The binder covered a mixed surface on an OsmC family protein from Cyanophyceae: a largely hydrophobic stretch of helices, bordered by loops that offered backbone groups and polar side chains for hydrogen bonding.

Target sequence: MDQRLFQFRLRSSHPAPERATGDLVVEFLTPEGQWESQQLSLTMPGFRLYLISLLLCQHTYLVANARERQLPLERVEASFEVTTSSTWIVERVEGDFRMGLDPAASAEERDRVDAEAIAWMQERMTHCPISRNLPEGVPKQIGLRLAEA

Starting binder, a minibinder of 83 residues: MEEIGEIVDARAYRDDDGYIVIEVEDADGDEYEFEFDPRRNSRTGLNIFLAALAALAFQTGNPELQERFLDFLEDVFDLYDSQ

Backbone model:
Amino acid sequence: MDQRLFQFRLRSSHPAPERATGDLVVEFLTPEGQWESQQLSLTMPGFRLYLISLLLCQHTYLVANARERQLPLERVEASFEVTTSSTWIVERVEGDFRMGLDPAASAEERDRVDAEAIAWMQERMTHCPISRNLPEGVPKQIGLRLAEA
Amino acid sequence: MEEIGEIVDARAYRDDDGYIVIEVEDADGDEYEFEFDPRRNSRTGLNIFLAALAALAFQTGNPELQERFLDFLEDVFDLYDSQ
Repeated sequence: MDQRLFQFRLRSSHPAPERATGDLVVEFLTPEGQWESQQLSLTMPGFRLYLISLLLCQHTYLVANARERQLPLERVEASFEVTTSSTWIVERVEGDFRMGLDPAASAEERDRVDAEAIAWMQERMTHCPISRNLPEGVPKQIGLRLAEA
Repeated sequence: MEEIGEIVDARAYRDDDGYIVIEVEDADGDEYEFEFDPRRNSRTGLNIFLAALAALAFQTGNPELQERFLDFLEDVFDLYDSQ
């Protein structure tokens, strides 16, 4: 079985007080082994845009839920992989999201980011609208953790 | 897909003929309309189309737009399922 692998990574900032998404960069690993920054447009390769939208949908769900819980999320870094058949049917989605907390956050704010909050956000990321509407049975593995200080 | 400026709003409804109508507004005040016939197009095809719009909206980083667009996506799939 000839599978295809598409690899992306993401970084973003979320400066206080609004925690809006800033400095968002998505990179794609080219066949030549180089990470290429992606400028999103409707004229880019359509399947690549589709895969990037999965990543961004999960990222947006993470950021929105963190804002709802008033978490001191300042940075996100992610690795994202999609495995497809030779005919570009999505067969597996894997993501690893790492949260960087605001170094100026109080102990009380930092304590909001506990194991229950992380598990709650991780579960919701699997249900972002674009991911939720992948074909039935597609495995999705989405990891979420605090970045090493 | 039609060239669209920076997206600032999107909405959907089912028209009298059963089509899902998707309306998109860009930052210049231009409005775009797309019609989706759920009898001719699959849920996966709809997801792919919506994903392209979503990527453009999500990349803006605007939290109000992101929240509105997440709701819009759910609304479109709800319309698809109500056929």

The binder met this surface with two helices and its N-terminal loop. Each trial made one or two replacements in the parent sequence, the best design up to that point, and was compared with it. All structures and effects on binding were computed from predicted models of the interface, and none was measured. Residues belong to the binder unless assigned to the target.

The first trial combined Glu2Phe and Asn47Ser. Glu2 grazed target Leu42, while Asn47, in the first helix, lay against target Ile130 and Asn133 and hydrogen-bonded to their backbone. The pair was predicted to be severely damaging. Phe2 found no steady contact, and Ser47 only brushed target Tyr50 and Asn133. Serine was probably too short to maintain the hydrogen bonds, although its effect was not isolated.

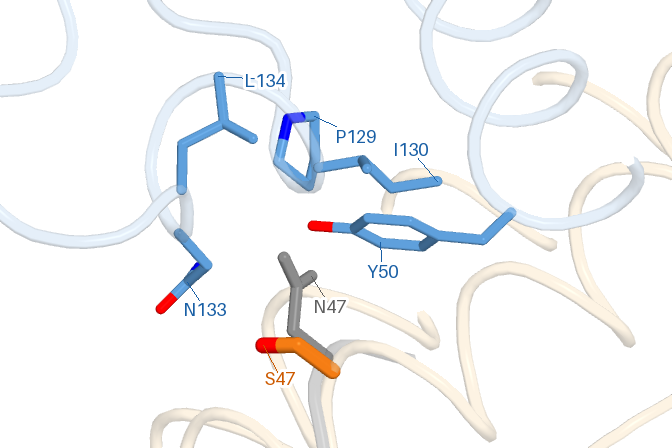
Asn47Ser near target Tyr50, Ile130 and Asn133, with the old side chain gray, the new one orange and target residues blue. The close-ups each come from a single predicted structure, whose polar contacts are dashed; the text goes by what most predictions agree on, which may be fewer bonds.

Trial 2 made Ile22Leu in the second strand, where isoleucine had no lasting contact with the target. The variant underperformed badly in silico. Leucine made no such contact either, so the interface offered no explanation; a disturbance of the binder's own fold was one possibility.

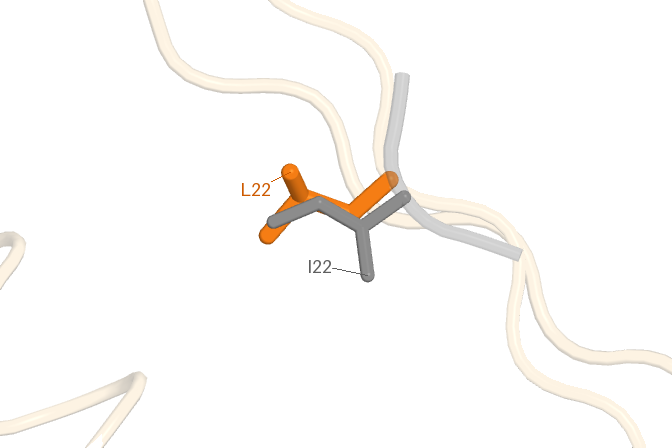
Ile22Leu, with no target residue close enough to be drawn.

In trial 3, Glu3Asp accompanied Gln66Ser. Glu3 skimmed target Thr43, and Gln66, in the second helix, rested on target Thr60. The combination outperformed the parent sequence in silico and took its place. Ser66 nearly lost contact, but Asp3 settled against target Thr43, Ile4 gained a backbone-to-backbone hydrogen bond with target Leu42, and Leu56 reached target Ser41. The shorter acid may have let the two loops lie closer, though either replacement could have contributed.

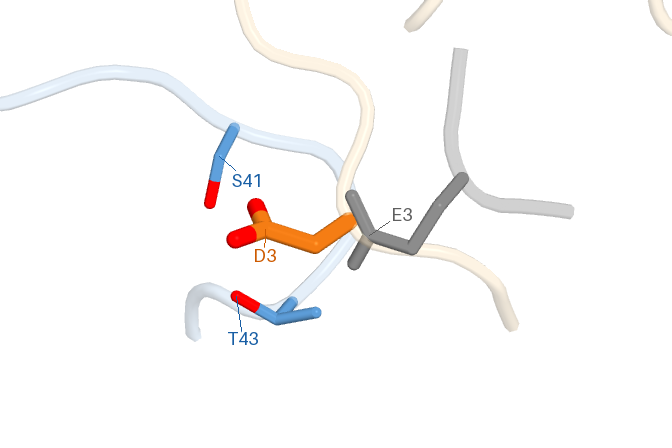
Glu3Asp beside target Ser41 and Thr43.

Trial 4 introduced Asn47Leu alone, replacing the amide that bonded to the backbone of target Ile130 and Asn133. It was predicted to be highly damaging, and the binder could no longer be placed with confidence. Leucine is close to asparagine in size but its side chain cannot form hydrogen bonds. Together with the serine variant, this suggested that the position needed both polarity and reach.

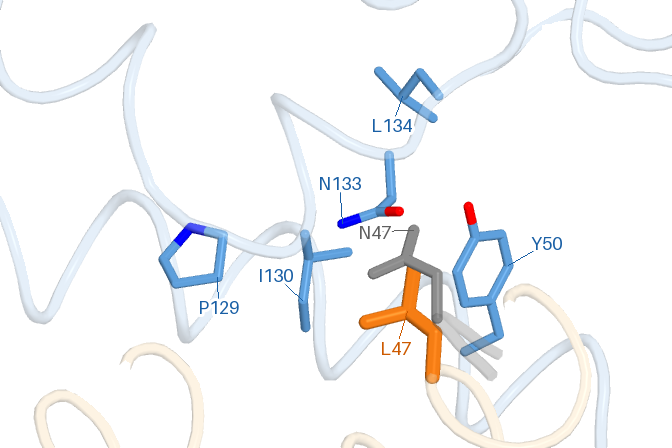
Asn47Leu among target Tyr50, Pro129, Ile130, Asn133 and Leu134.

Trial 5 paired Gly5Thr with Ala52Lys. Gly5 lightly touched target Leu40 and Ser41, and Ala52, in the first helix, sat against target Leu49. The changes were predicted to be advantageous, and both entered the parent sequence. Thr5 packed against target Ser41, Lys52 spanned target Gly46 and Leu49, and Asp3 gained a hydrogen bond to target Thr43. Both larger residues plausibly filled unused space, lysine through the hydrocarbon part of its side chain, but their shares could not be separated.

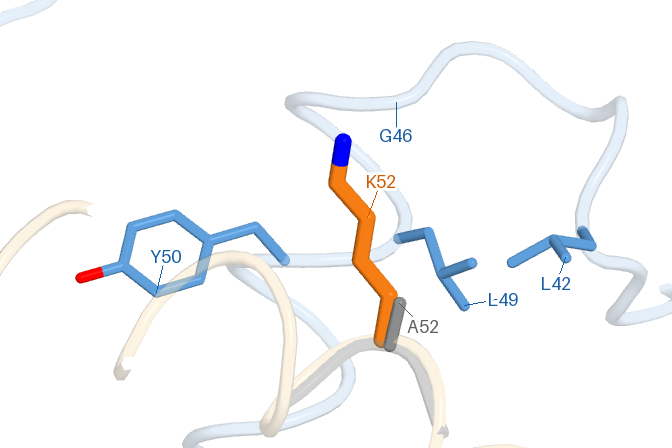
Ala52Lys near target Leu42, Gly46, Leu49 and Tyr50.

Leu56Phe, in trial 6, enlarged a first-helix residue nestled against target Leu40, Ser41 and Leu42. It underperformed in silico. The ring kept those neighbors and added target Leu49, yet Asp3 lost its hydrogen bonds to target Ser41 and Thr43. The extra bulk may have shifted the N-terminal loop, at a cost that the new contacts did not repay.

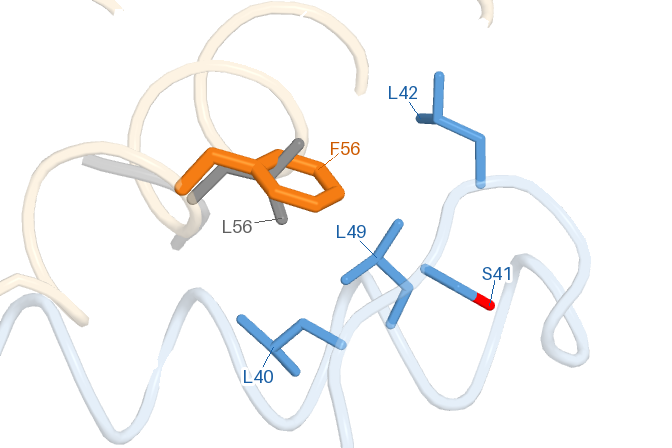
Leu56Phe against target Leu40, Ser41, Leu42 and Leu49.

Trial 7 tested Ile48Phe, where the first helix leaned on target Tyr50. The replacement was predicted to be tolerated, with no clear gain, and was not kept. Phe48 extended to target Gly46 and Phe47 while retaining the tyrosine contact. The site evidently had room for a ring but little need of one.

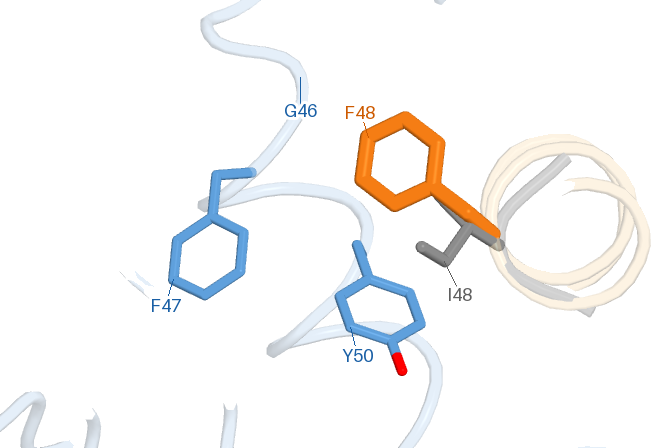
Ile48Phe beside target Gly46, Phe47 and Tyr50.

Trial 8 joined Leu53Met to Leu56Phe. Leu53 just reached target Leu42, while Leu56 lay against target Leu40, Ser41 and Leu42. This variant underperformed the parent sequence in silico. Met53 held no steady contact, and Phe56 again added target Leu49 as Asp3 lost its hydrogen bonds. The likeness to trial 6 pointed to phenylalanine as the cause, with no rescue by methionine.

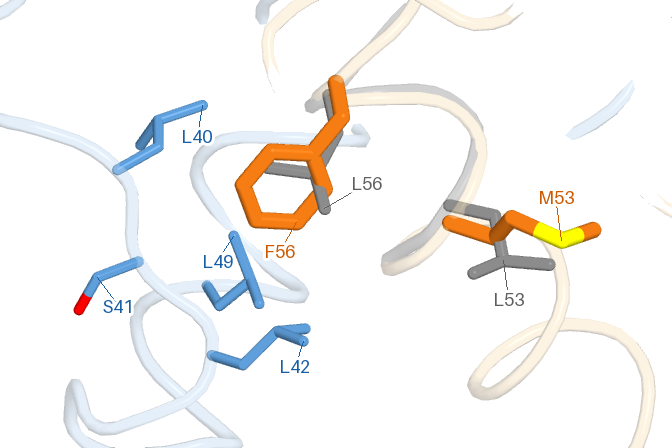
Leu56Phe and Leu53Met near target Leu40, Ser41, Leu42 and Leu49.

Lys52Arg and Ala55Glu came together in trial 9. Lys52 covered target Gly46 and Leu49, and Ala55, a turn further along the helix, abutted target Ser53. The predicted damage was severe, and no reliable binding geometry emerged. Arginine preserved a positive charge, whereas glutamate put bulk and charge where a methyl group had fitted, making Ala55Glu the likelier cause.

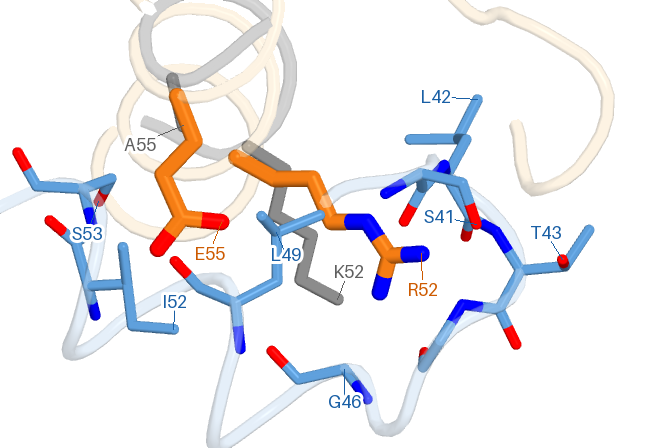
Lys52Arg and Ala55Glu laid onto the parent's pose, near target Gly46, Leu49 and Ser53.

Trial 10 made Thr44Val and Ile48Val in the first helix. Thr44 had marginal contact with target Pro135, and Ile48 rested on target Tyr50. The variant performed about as well as the parent sequence in silico and was set aside. Val44 packed against the proline and Val48 still met the tyrosine, so these modest changes seemed to preserve the fit.

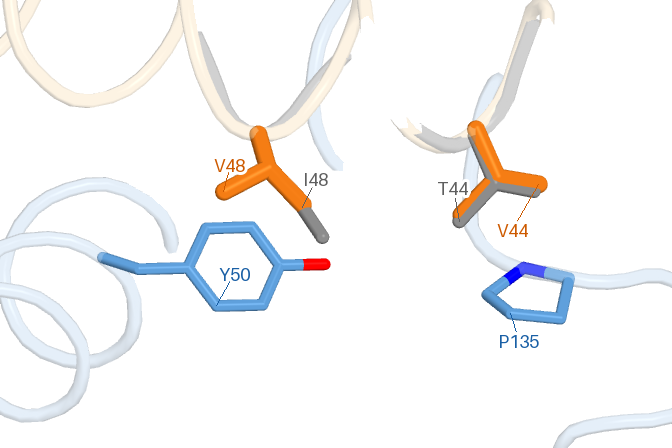
Ile48Val and Thr44Val with target Tyr50 and Pro135.

In trial 11, Lys52Tyr was coupled with Gln59Met. Lys52 lay across target Gly46 and Leu49, while Gln59 touched target Leu40 and hydrogen-bonded to its backbone. Together they were predicted to be very damaging. Tyr52 added target Tyr50, and Met59 reached target Leu24, Val26 and Leu56, but the glutamine's hydrogen bond vanished, as did those from Asp3 to target Ser41 and Thr43. Broader hydrophobic contact apparently could not compensate for these polar links.

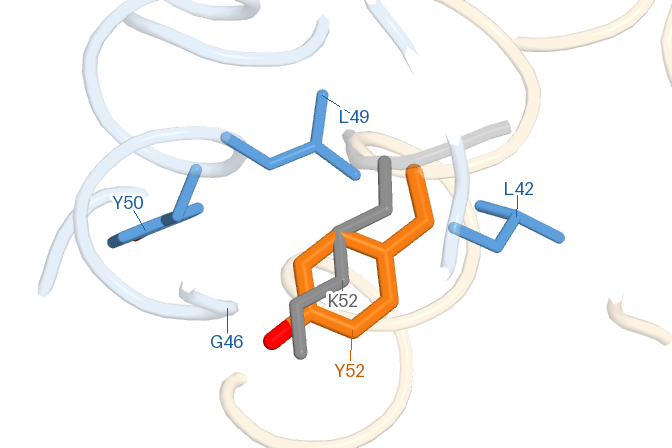
Lys52Tyr near target Leu42, Gly46, Leu49 and Tyr50.

Trial 12 combined Ile48Val, at the contact with target Tyr50, and Leu73Lys, where the second helix covered target Pro129 and Ile130. The result fell far below the parent sequence in silico, and the binder's placement became uncertain. Because Val48 had been tolerated in trial 10, the probable cause was lysine's charge on a nonpolar patch.

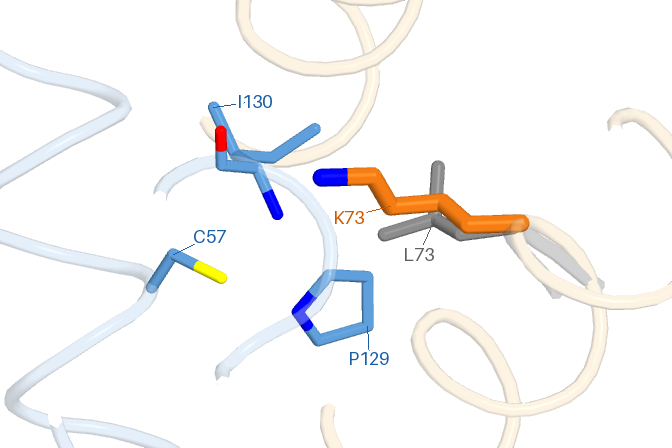
Leu73Lys laid onto the parent's pose, near target Cys57, Pro129 and Ile130.

Glu2Lys and Leu56Ala made up trial 13. Glu2 now grazed target Thr43, and Leu56 filled the space beside target Leu40, Ser41 and Leu42. The pair underperformed by a wide margin in silico. Lys2 only brushed target Leu42, Ala56 had no steady partner, and Asp3 lost its hydrogen bonds to target Ser41 and Thr43. With phenylalanine also disfavored, leucine appeared well sized for position 56, although the charge reversal at position 2 may have mattered too.

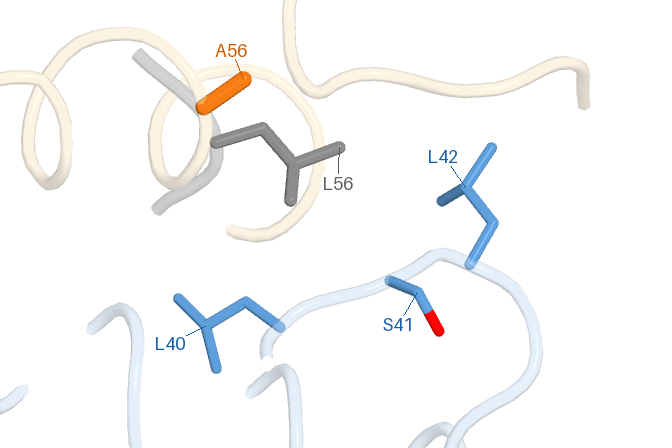
Leu56Ala facing target Leu40, Ser41 and Leu42.

Trial 14 brought together Ala55Glu and Leu70Gln. Ala55 sat against target Ser53, and Leu70, in the second helix, against target Thr60, Tyr61 and Pro129. The combination was predicted to be severely damaging and yielded no dependable model of the complex. This repeated the pattern seen with Glu55 in trial 9, but a polar amide in leucine's hydrophobic niche could also have been responsible.

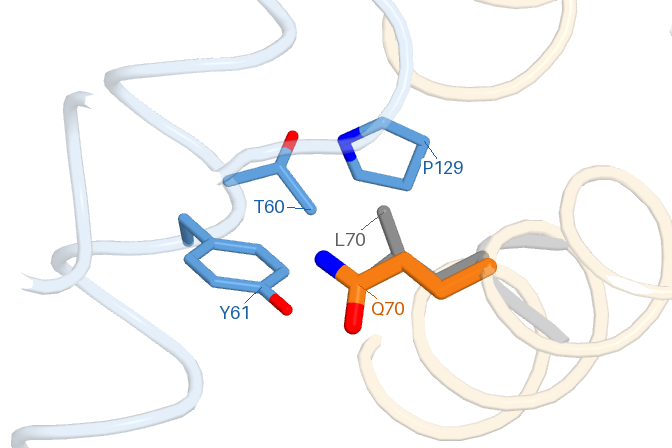
Leu70Gln laid onto the parent's pose, near target Thr60, Tyr61 and Pro129.

Trial 15 paired Ile48Val with Leu70Phe. Ile48 contacted target Tyr50, and Leu70 contacted target Thr60, Tyr61 and Pro129. Both were predicted to be tolerated, and the parent sequence stayed unchanged. Each new residue kept the same partners, although Glu67 lost a salt bridge with target Arg67. Position 70 thus seemed able to accept a larger hydrophobic group.

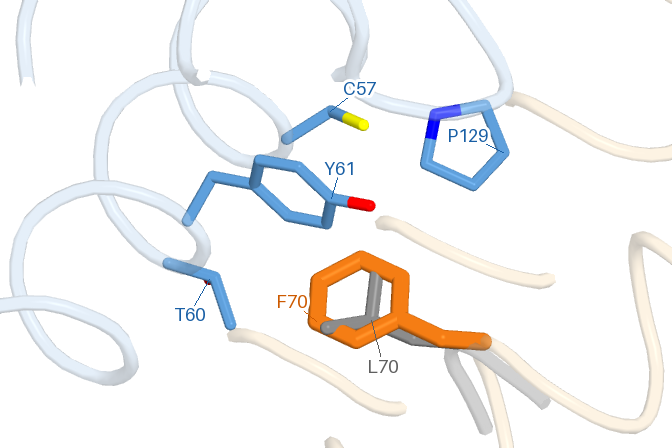
Leu70Phe among target Cys57, Thr60, Tyr61 and Pro129.

In trial 16 the replacements were Thr5Ile and Gly61Leu. Thr5 lay against target Ser41, while Gly61, in the turn between the helices, shared a backbone hydrogen bond with target Thr21. The variant underperformed markedly in silico. Ile5 made only glancing contact, and Leu61 touched target Thr21 without the hydrogen bond. Glycine can adopt backbone angles unfavorable to other residues, and the turn may have relied on that freedom.

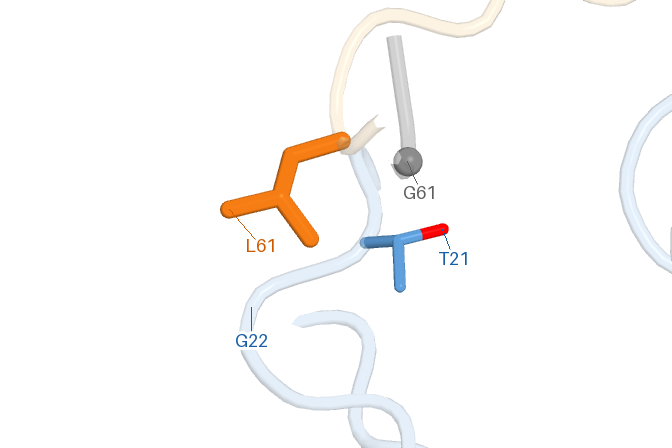
Gly61Leu beside target Thr21 and Gly22.

Trial 17 tested Phe58His with Glu74Gln. Phe58, in the first helix, packed against target Leu56, Cys57 and Thr60; Glu74, in the second, touched target Pro129 and formed a salt bridge with target Arg132. The changes were predicted to be highly damaging. His58 hydrogen-bonded to target His59 and Thr60 but left target Cys57, and Gln74 held only a hydrogen bond to the arginine. Poorer hydrophobic packing, the lost charge pair, or both could have accounted for the decline.

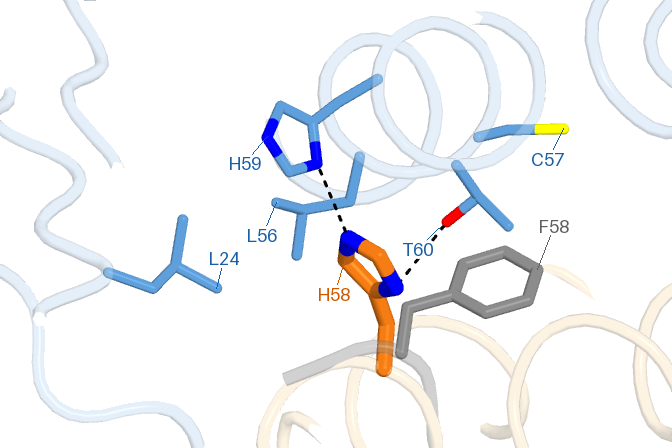
Phe58His near target Leu56, Cys57, His59 and Thr60.

Met1Pro and Gly61Asp followed in trial 18. Met1 rested on target Leu42, and Gly61 made its backbone hydrogen bond with target Thr21. This pair underperformed in silico. Pro1 had no stable contact, Asp61 merely skimmed target Ala20 and Thr21, and Asp3 lost its bond to target Ser41. Two unlike residues at position 61 had now lost the backbone bond, consistent with a preference for glycine, though neither was tested alone.

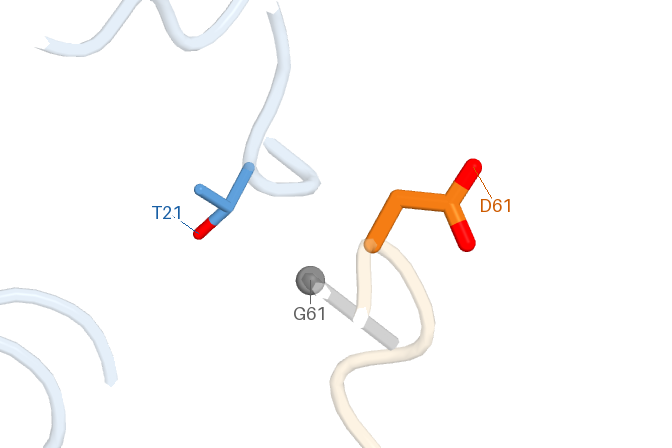
Gly61Asp beside target Thr21.

Trial 19 made Ala51Gly, removing a first-helix methyl group that lay against target Tyr50 and Ile130. The variant outperformed the parent sequence in silico and was retained. Gly51 made only faint contacts, but Asn47 gained a hydrogen bond to target Tyr50 and Ala55 reached target Leu49. Although glycine usually destabilizes helices, its small size may have allowed this one to seat more closely.

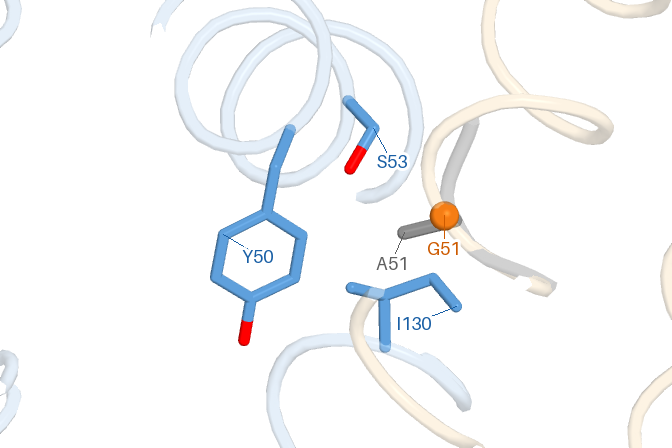
Ala51Gly near target Tyr50, Ser53 and Ile130.

That variant was the best overall, carrying Glu3Asp, Gly5Thr, Ala51Gly, Ala52Lys and Gln66Ser. It far outperformed the starting binder in silico, and its interface was predicted with confidence.

Final sequence: MEDITEIVDARAYRDDDGYIVIEVEDADGDEYEFEFDPRRNSRTGLNIFLGKLAALAFQTGNPELSERFLDFLEDVFDLYDSQ

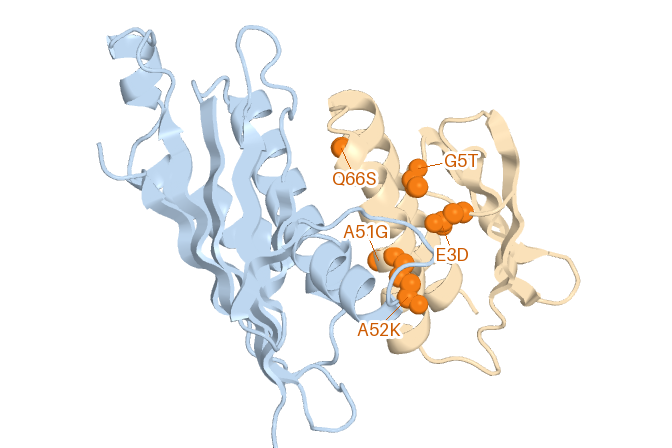
The final complex, with the target pale blue, the binder pale orange and side chains that differ from the start as orange spheres.

The predictions favored a close-fitting hydrophobic face held by well-placed hydrogen bonds. Its nonpolar contacts came from Leu56 against target Leu40 and Leu42, Phe58 against target Leu56, Cys57 and Thr60, and Leu70 and Leu73 around target Pro129. The clearest polar requirement was Asn47, bonded to the backbone of target Ile130 and Asn133. The favored designs also had Asp3, Ile4 and Thr5 along target Ser41 to Thr43, Lys52 over target Leu49, and Gly61 at target Thr21. Small residues suited positions 51 and 55, while positions 48 and 70 allowed some variation in hydrophobic size.

The predictions argued against leucine at position 22 or 47 and phenylalanine at 56. Less certainly, since the evidence came from paired replacements, they disfavored charge at 55 or 73, alanine at 56, polar residues at 58 or 70, and the loss of Gln59, Gly61 or Glu74. Added contact was generally a poor trade in these models when it came at the expense of the hydrogen bonds to the target's loops.